Researcher: The target is the TRAM domain of Pseudomonas entomophila RimO, the ribosomal protein uS12 methylthiotransferase.

Target sequence: QQRIGKEIEVLIDEVEEQGSVGRSFFDAPEIDGSVFIDGDHGFKPGDKVRCRIVDADEYDMWAEPI

Starting nanobody: EVQVVESGGGLVQPGGSLRLSCAASGFSSSDTIRTIGWYRQAPGNQHERVAIIYLNGITVYPDSVKGRFTISRDNAKNTGYLQMNSLKSEDTAVYYCATRIKFSSGTVETYWGQGTQVTVSS

The two are predicted to dock like this:
Amino acid sequence: QQRIGKEIEVLIDEVEEQGSVGRSFFDAPEIDGSVFIDGDHGFKPGDKVRCRIVDADEYDMWAEPI
Amino acid sequence: EVQVVESGGGLVQPGGSLRLSCAASGFSSSDTIRTIGWYRQAPGNQHERVAIIYLNGITVYPDSVKGRFTISRDNAKNTGYLQMNSLKSEDTAVYYCATRIKFSSGTVETYWGQGTQVTVSS
């Protein structure tokens, strides 16, 4: 809940038909989970995208591009 | 097997309304639908997201439908809804529901429905 509304940089790992999966730009991968971005935004793997956190659970976050 | 089924499409006059439904099934009560999103595609165009709703109830709309479309979800029924008001001819498209489910295993997958046609024409 405290993370919701914060802006983060997301490094895009995968792009799917209707969404993207990435990680926080400075995350430690073995500790943090994924950042899920729904929708087709034209991203490519390796893109760095500024996002706002909309929802989160213990390990993962869901975010919207700004 | 997870299934996503849209319904509620049809032919309507400009200025009219339609309500789409998106029913998801084939997963356990320990799995969680994180997002329900509605996308549309008209011939010759790319998919456009027209609404998304998160588990916590936050919604996002593009300017093209903001104020006219309302997404909602009923978590007890694993169903999402899209209320489309003040419809215009440019809203004509096939509308697809996508659900992003986090399974109790930690795996996250996205499931598309088959699409439902919406036609706005006099």

Modeller: Every structure and binding effect discussed here is predicted; nothing is measured.

Researcher: With each chain numbered sequentially, the first step makes I58->M, K102->H and T110->N in the nanobody. What happens?

Modeller: Predicted affinity falls sharply against the starting design, our reference, and no reliable pose emerges. Binder K102 in CDR3 forms salt bridges with target D57 and D60, which a mostly neutral histidine would probably weaken, though the other mutations may contribute.

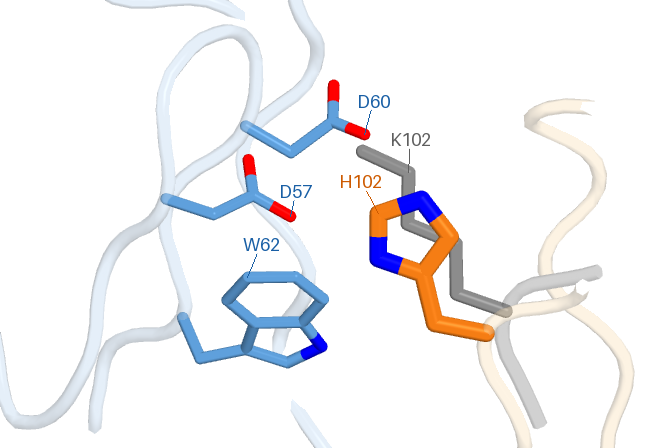
K102->H is shown with the old side chain gray, the new one orange, and target D57, D60 and W62 blue. Only one of the repeated predictions is pictured each time, with dashes for its possible hydrogen bonds; the text follows the consensus of the predictions, so the two can differ.

Researcher: What about R34->H, N56->K and A98->N?

Modeller: The modelled interface deteriorates. In CDR1, H34 still touches target W62, but the salt bridge to target D55 becomes a hydrogen bond. In CDR2, K56 rests against target I4 and lacks asparagine's hydrogen bond to the target V54 backbone. Either loss could matter.

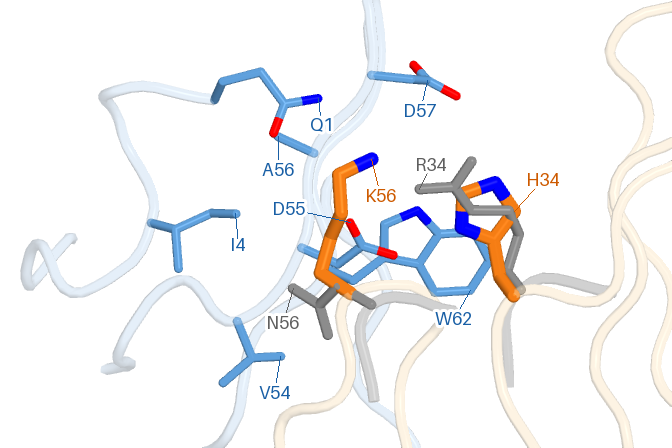
R34->H and N56->K appear with target I4, V54, D55 and W62.

Researcher: And T35->R, Y54->K and R100->L?

Modeller: This variant is predicted to bind far more weakly, with no dependable placement. In the reference, binder T35 and R100 make polar contacts with target D38, while binder Y54 lies against target V54, W62 and E64. All three change together, so their effects are inseparable.

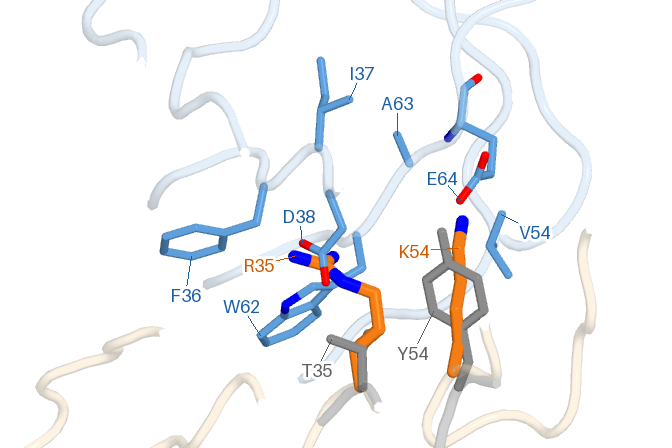
Y54->K and T35->R are overlaid on the reference pose near target D38, V54, W62 and E64.

Researcher: How do N56->S, T59->A and T107->R fare?

Modeller: Predicted affinity rises, and this becomes the reference. Binder S56 keeps the hydrogen bond to the target V54 backbone, and both it and binder Y54 now touch target D55. Binder positions 59 and 107 make no lasting contact before or after. The smaller serine may fit more closely, but its effect is not isolated.

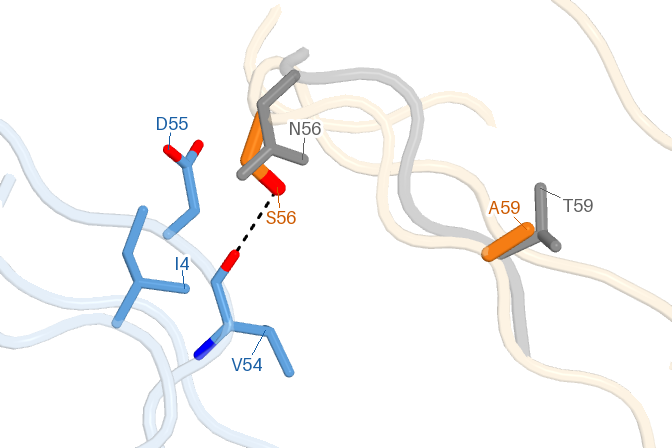
N56->S and T59->A are drawn with target I4, V54 and D55.

Researcher: What do L55->K, V60->F and R100->I do?

Modeller: The modelled interface deteriorates severely, leaving the pose uncertain. Isoleucine cannot reproduce binder R100's salt bridge to target D38, and phenylalanine may crowd target E64, where binder V60 sits. Neither cause is established.

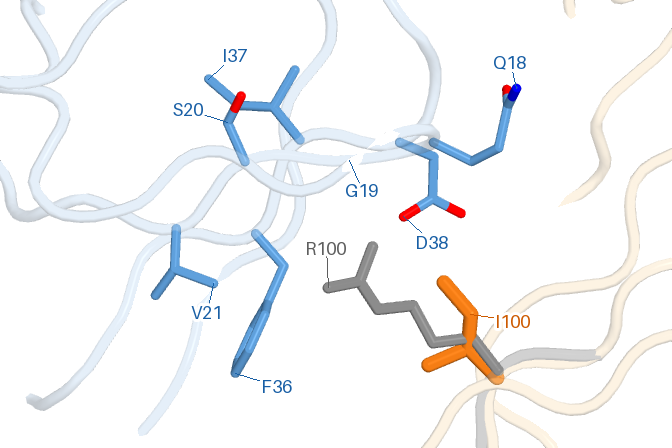
R100->I is overlaid on the reference pose near target Q18, F36 and D38.

Researcher: Suppose I52->N comes with Y54->H?

Modeller: Predicted affinity is about unchanged, so the reference stays. The pose differs, however. Binder position 52 moves from target D38 to a hydrogen bond with target D60, while position 54 swaps its hydrogen bond from target E64 to D38. Both new residues touch target F36, so this says little about their fit in the original arrangement.

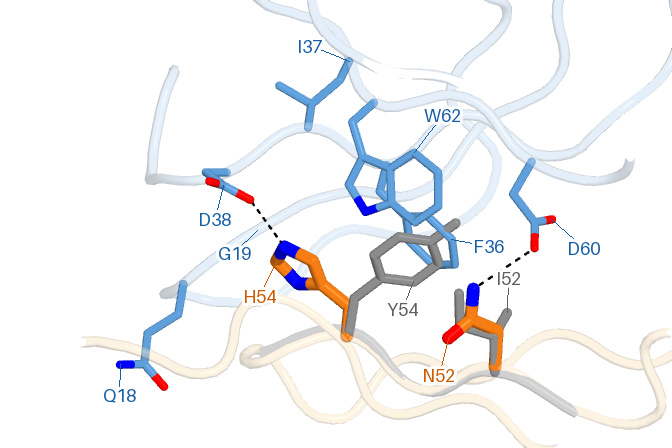
Y54->H and I52->N appear near target F36, D38 and D60, with the old binder laid onto the new pose.

Researcher: And I52->K alone?

Modeller: Predicted affinity falls steeply, and the nanobody finds no convincing position. Binder I52, in CDR2, leans on target D38. Lysine might seem to complement that acid, but perhaps its long, charged side chain cannot be accommodated there.

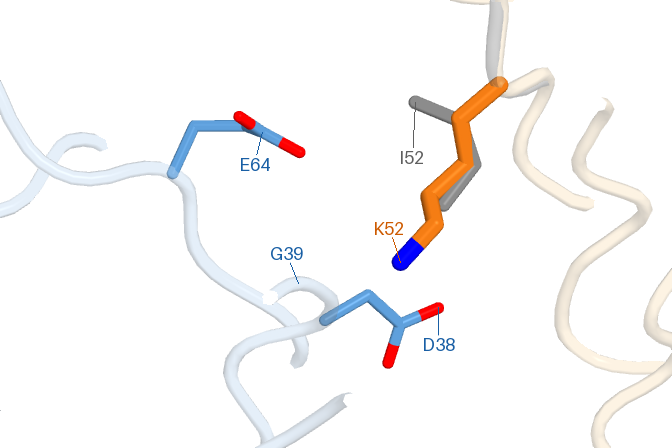
I52->K is overlaid on the reference pose beside target D38, G39 and E64.

Researcher: What follows from R34->L, S56->N and I58->M?

Modeller: Much weaker binding is predicted, without a trustworthy pose. Leucine cannot form binder R34's salt bridges to target D55 and D57, a plausible cost. But position 56 also reverts, and methionine replaces the isoleucine against target V54, so the cause may be shared.

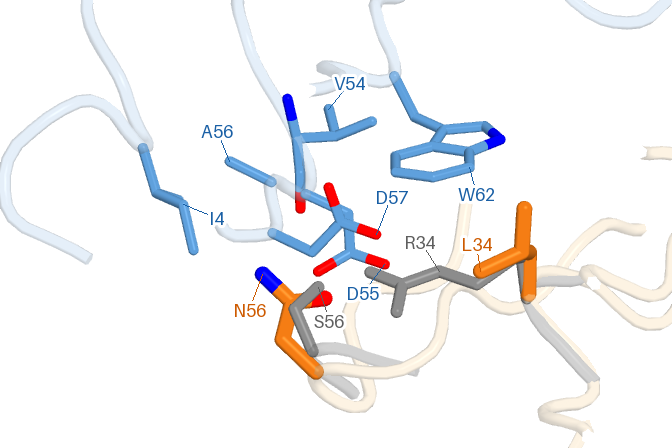
S56->N and R34->L are overlaid on the reference pose near target V54, D55, D57 and W62.

Researcher: How about Y54->H with S56->Y?

Modeller: The modelled interface deteriorates greatly, and no clear pose remains. Both binder positions contact target V54 and D55 in the reference. Histidine may cover that patch less well, and tyrosine may be too bulky for serine's place.

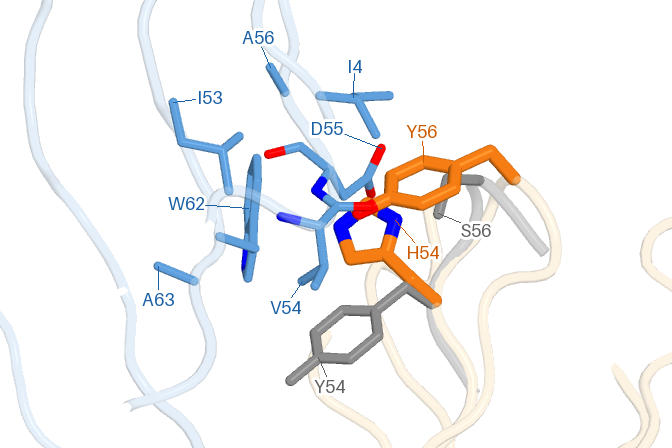
Y54->H and S56->Y are overlaid on the reference pose by target I4, V54, D55 and W62.

Researcher: What does T35->N do?

Modeller: The nanobody is predicted to bind more tightly, and N35 joins the reference. This CDR1 position gives up its hydrogen bond to target D38 and only grazes target D38 and W62. The contacts do not explain the gain.

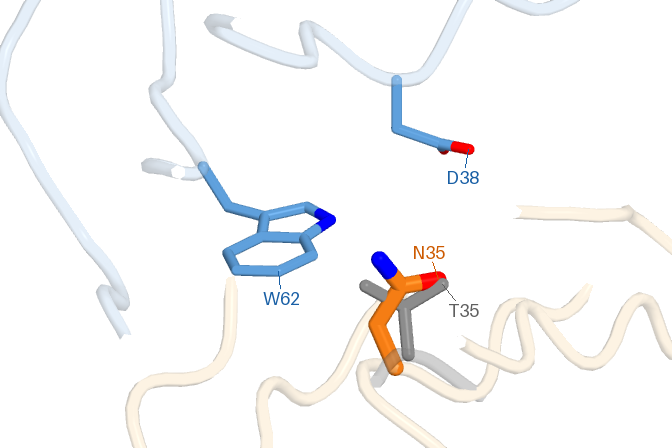
T35->N is shown beside target D38 and W62.

Researcher: And S56->D?

Modeller: Predicted affinity falls. Serine's hydrogen bond to the target V54 backbone disappears, and aspartate merely brushes target I4 and V54. A carboxylate cannot donate a hydrogen bond, and nearby target D55 may repel it.

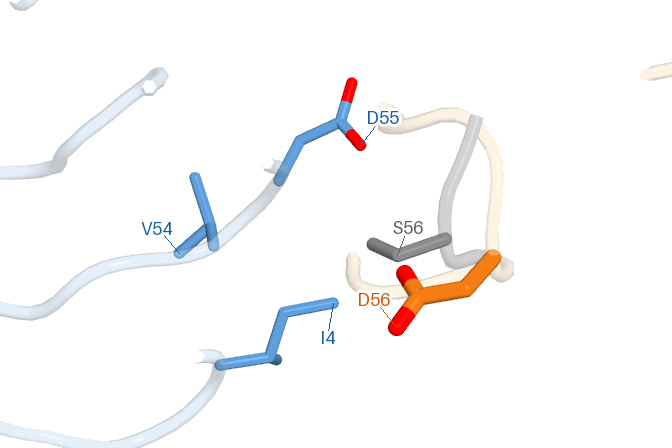
S56->D appears with target I4, V54 and D55.

Researcher: What is the effect of Y54->N?

Modeller: Predicted affinity falls a long way, with no settled pose. Binder Y54 spans target V54, D55, W62 and E64 and hydrogen-bonds to that glutamate. Asparagine is also polar, but probably lacks the reach and broad surface to do this.

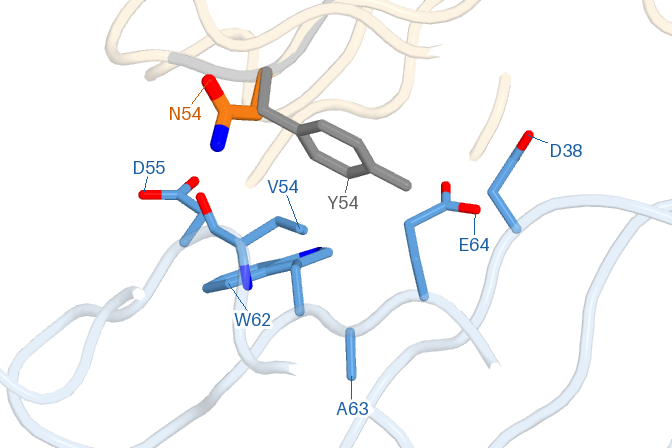
Y54->N is overlaid on the reference pose among target V54, D55, W62 and E64.

Researcher: How does the step with S30->G and R100->F turn out?

Modeller: The modelled interface improves, and both mutations enter the reference. Binder position 100 loses its salt bridge to target D38 and hydrogen bond to the target Q18 backbone, and instead nestles against target F36 and W62. Aromatic packing plausibly outweighs those polar contacts. Binder position 30 has no persistent contact either way, although glycine could act through loop shape.

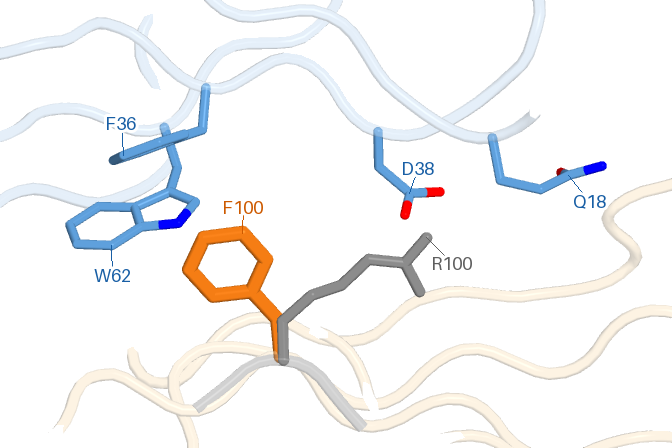
R100->F is drawn with target Q18, F36, D38 and W62.

Researcher: What about I58->L?

Modeller: It is predicted to bind more weakly. Leucine still meets target V54, but binder S56 loses contact with target D55. Isoleucine's branching may help position this part of CDR2.

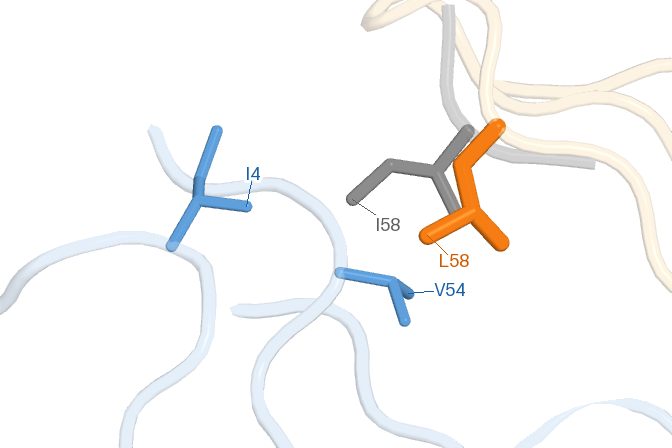
I58->L is shown beside target I4 and V54.

Researcher: And F100->Y?

Modeller: The modelled interface deteriorates. Tyrosine touches and hydrogen-bonds to target D38, giving up target F36 and W62. Its hydroxyl seems to draw the ring away from more favorable aromatic partners.

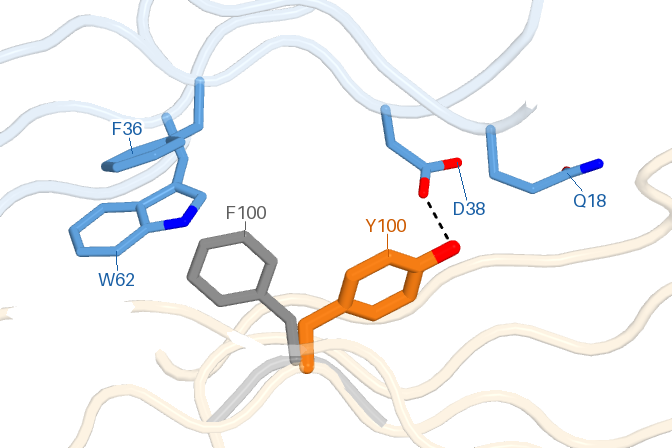
F100->Y appears with target Q18, F36, D38 and W62.

Researcher: What if R34->V and L55->P accompany F100->Y?

Modeller: Predicted affinity falls heavily. Binder V34 still reaches target W62 but loses the salt bridge to target D55 and the hydrogen bond to the target A56 backbone. Binder Y100 again turns to target D38. Binder P55 settles against target D55 and W62, while binder S56 and I58 lose their contacts with target V54. The new contacts apparently cannot offset the losses.

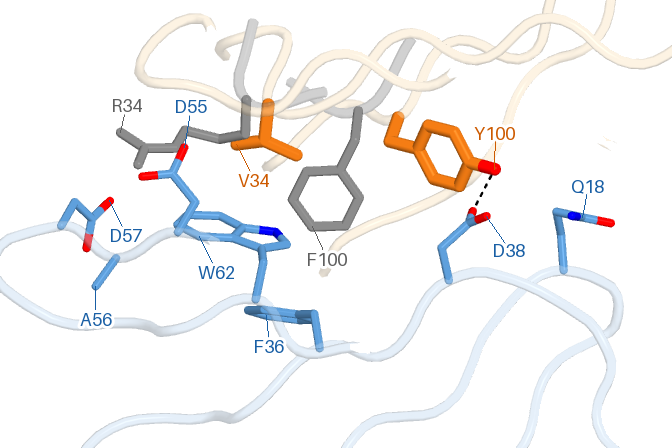
R34->V and F100->Y are drawn with target F36, D38, D55, A56 and W62.

Researcher: How does V60->N fare?

Modeller: Predicted affinity holds roughly level, and the reference keeps valine. Both side chains lie against target E64, suggesting that this CDR2 position need not be hydrophobic.

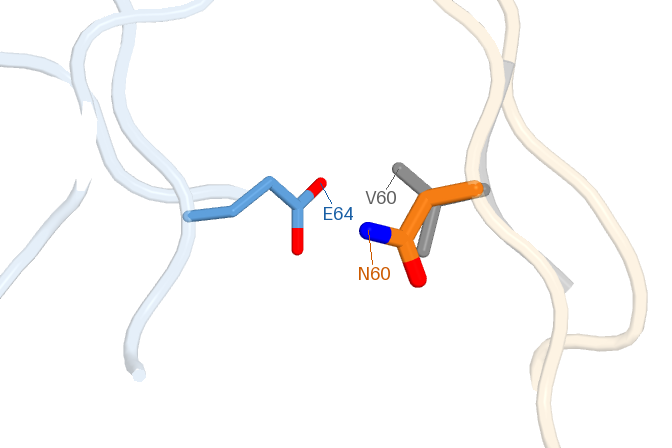
V60->N is shown beside target E64.

Researcher: Which design is best overall?

Modeller: The one carrying S30->G, T35->N, N56->S, T59->A, R100->F and T107->R. It is predicted to bind far more tightly than the start, with a confidently modelled interface.

Final sequence: EVQVVESGGGLVQPGGSLRLSCAASGFSSGDTIRNIGWYRQAPGNQHERVAIIYLSGIAVYPDSVKGRFTISRDNAKNTGYLQMNSLKSEDTAVYYCATFIKFSSGRVETYWGQGTQVTVSS

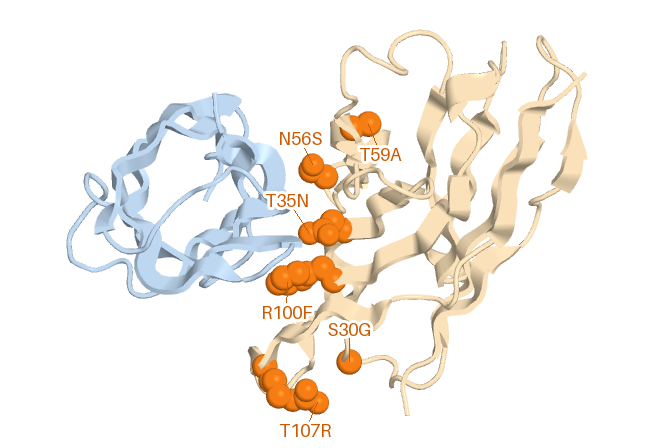
The whole complex shows the target pale blue, the binder pale orange and the mutated side chains as orange spheres.

Researcher: What does this target want from a binder?

Modeller: The predictions favor aromatic rings against its strands: binder F100 on target F36 and W62, and binder Y54 across target V54, D55, W62 and E64. Around these, the favored design pairs positive charges with acids: binder R34 with target D55, framework R49 with target D38 and E64, and binder K102 with target D57 and D60, although no step isolates those pairs.

In CDR2, the predictions favor isoleucine at 52 and 58 and a small hydrogen-bond donor at 56, while 60 accepts valine or asparagine. They argue against lysine at binder position 52, asparagine at 54, aspartate at 56, leucine at 58 and tyrosine at 100. Even on this acidic surface, an extra positive charge or hydrogen bond need not raise predicted affinity.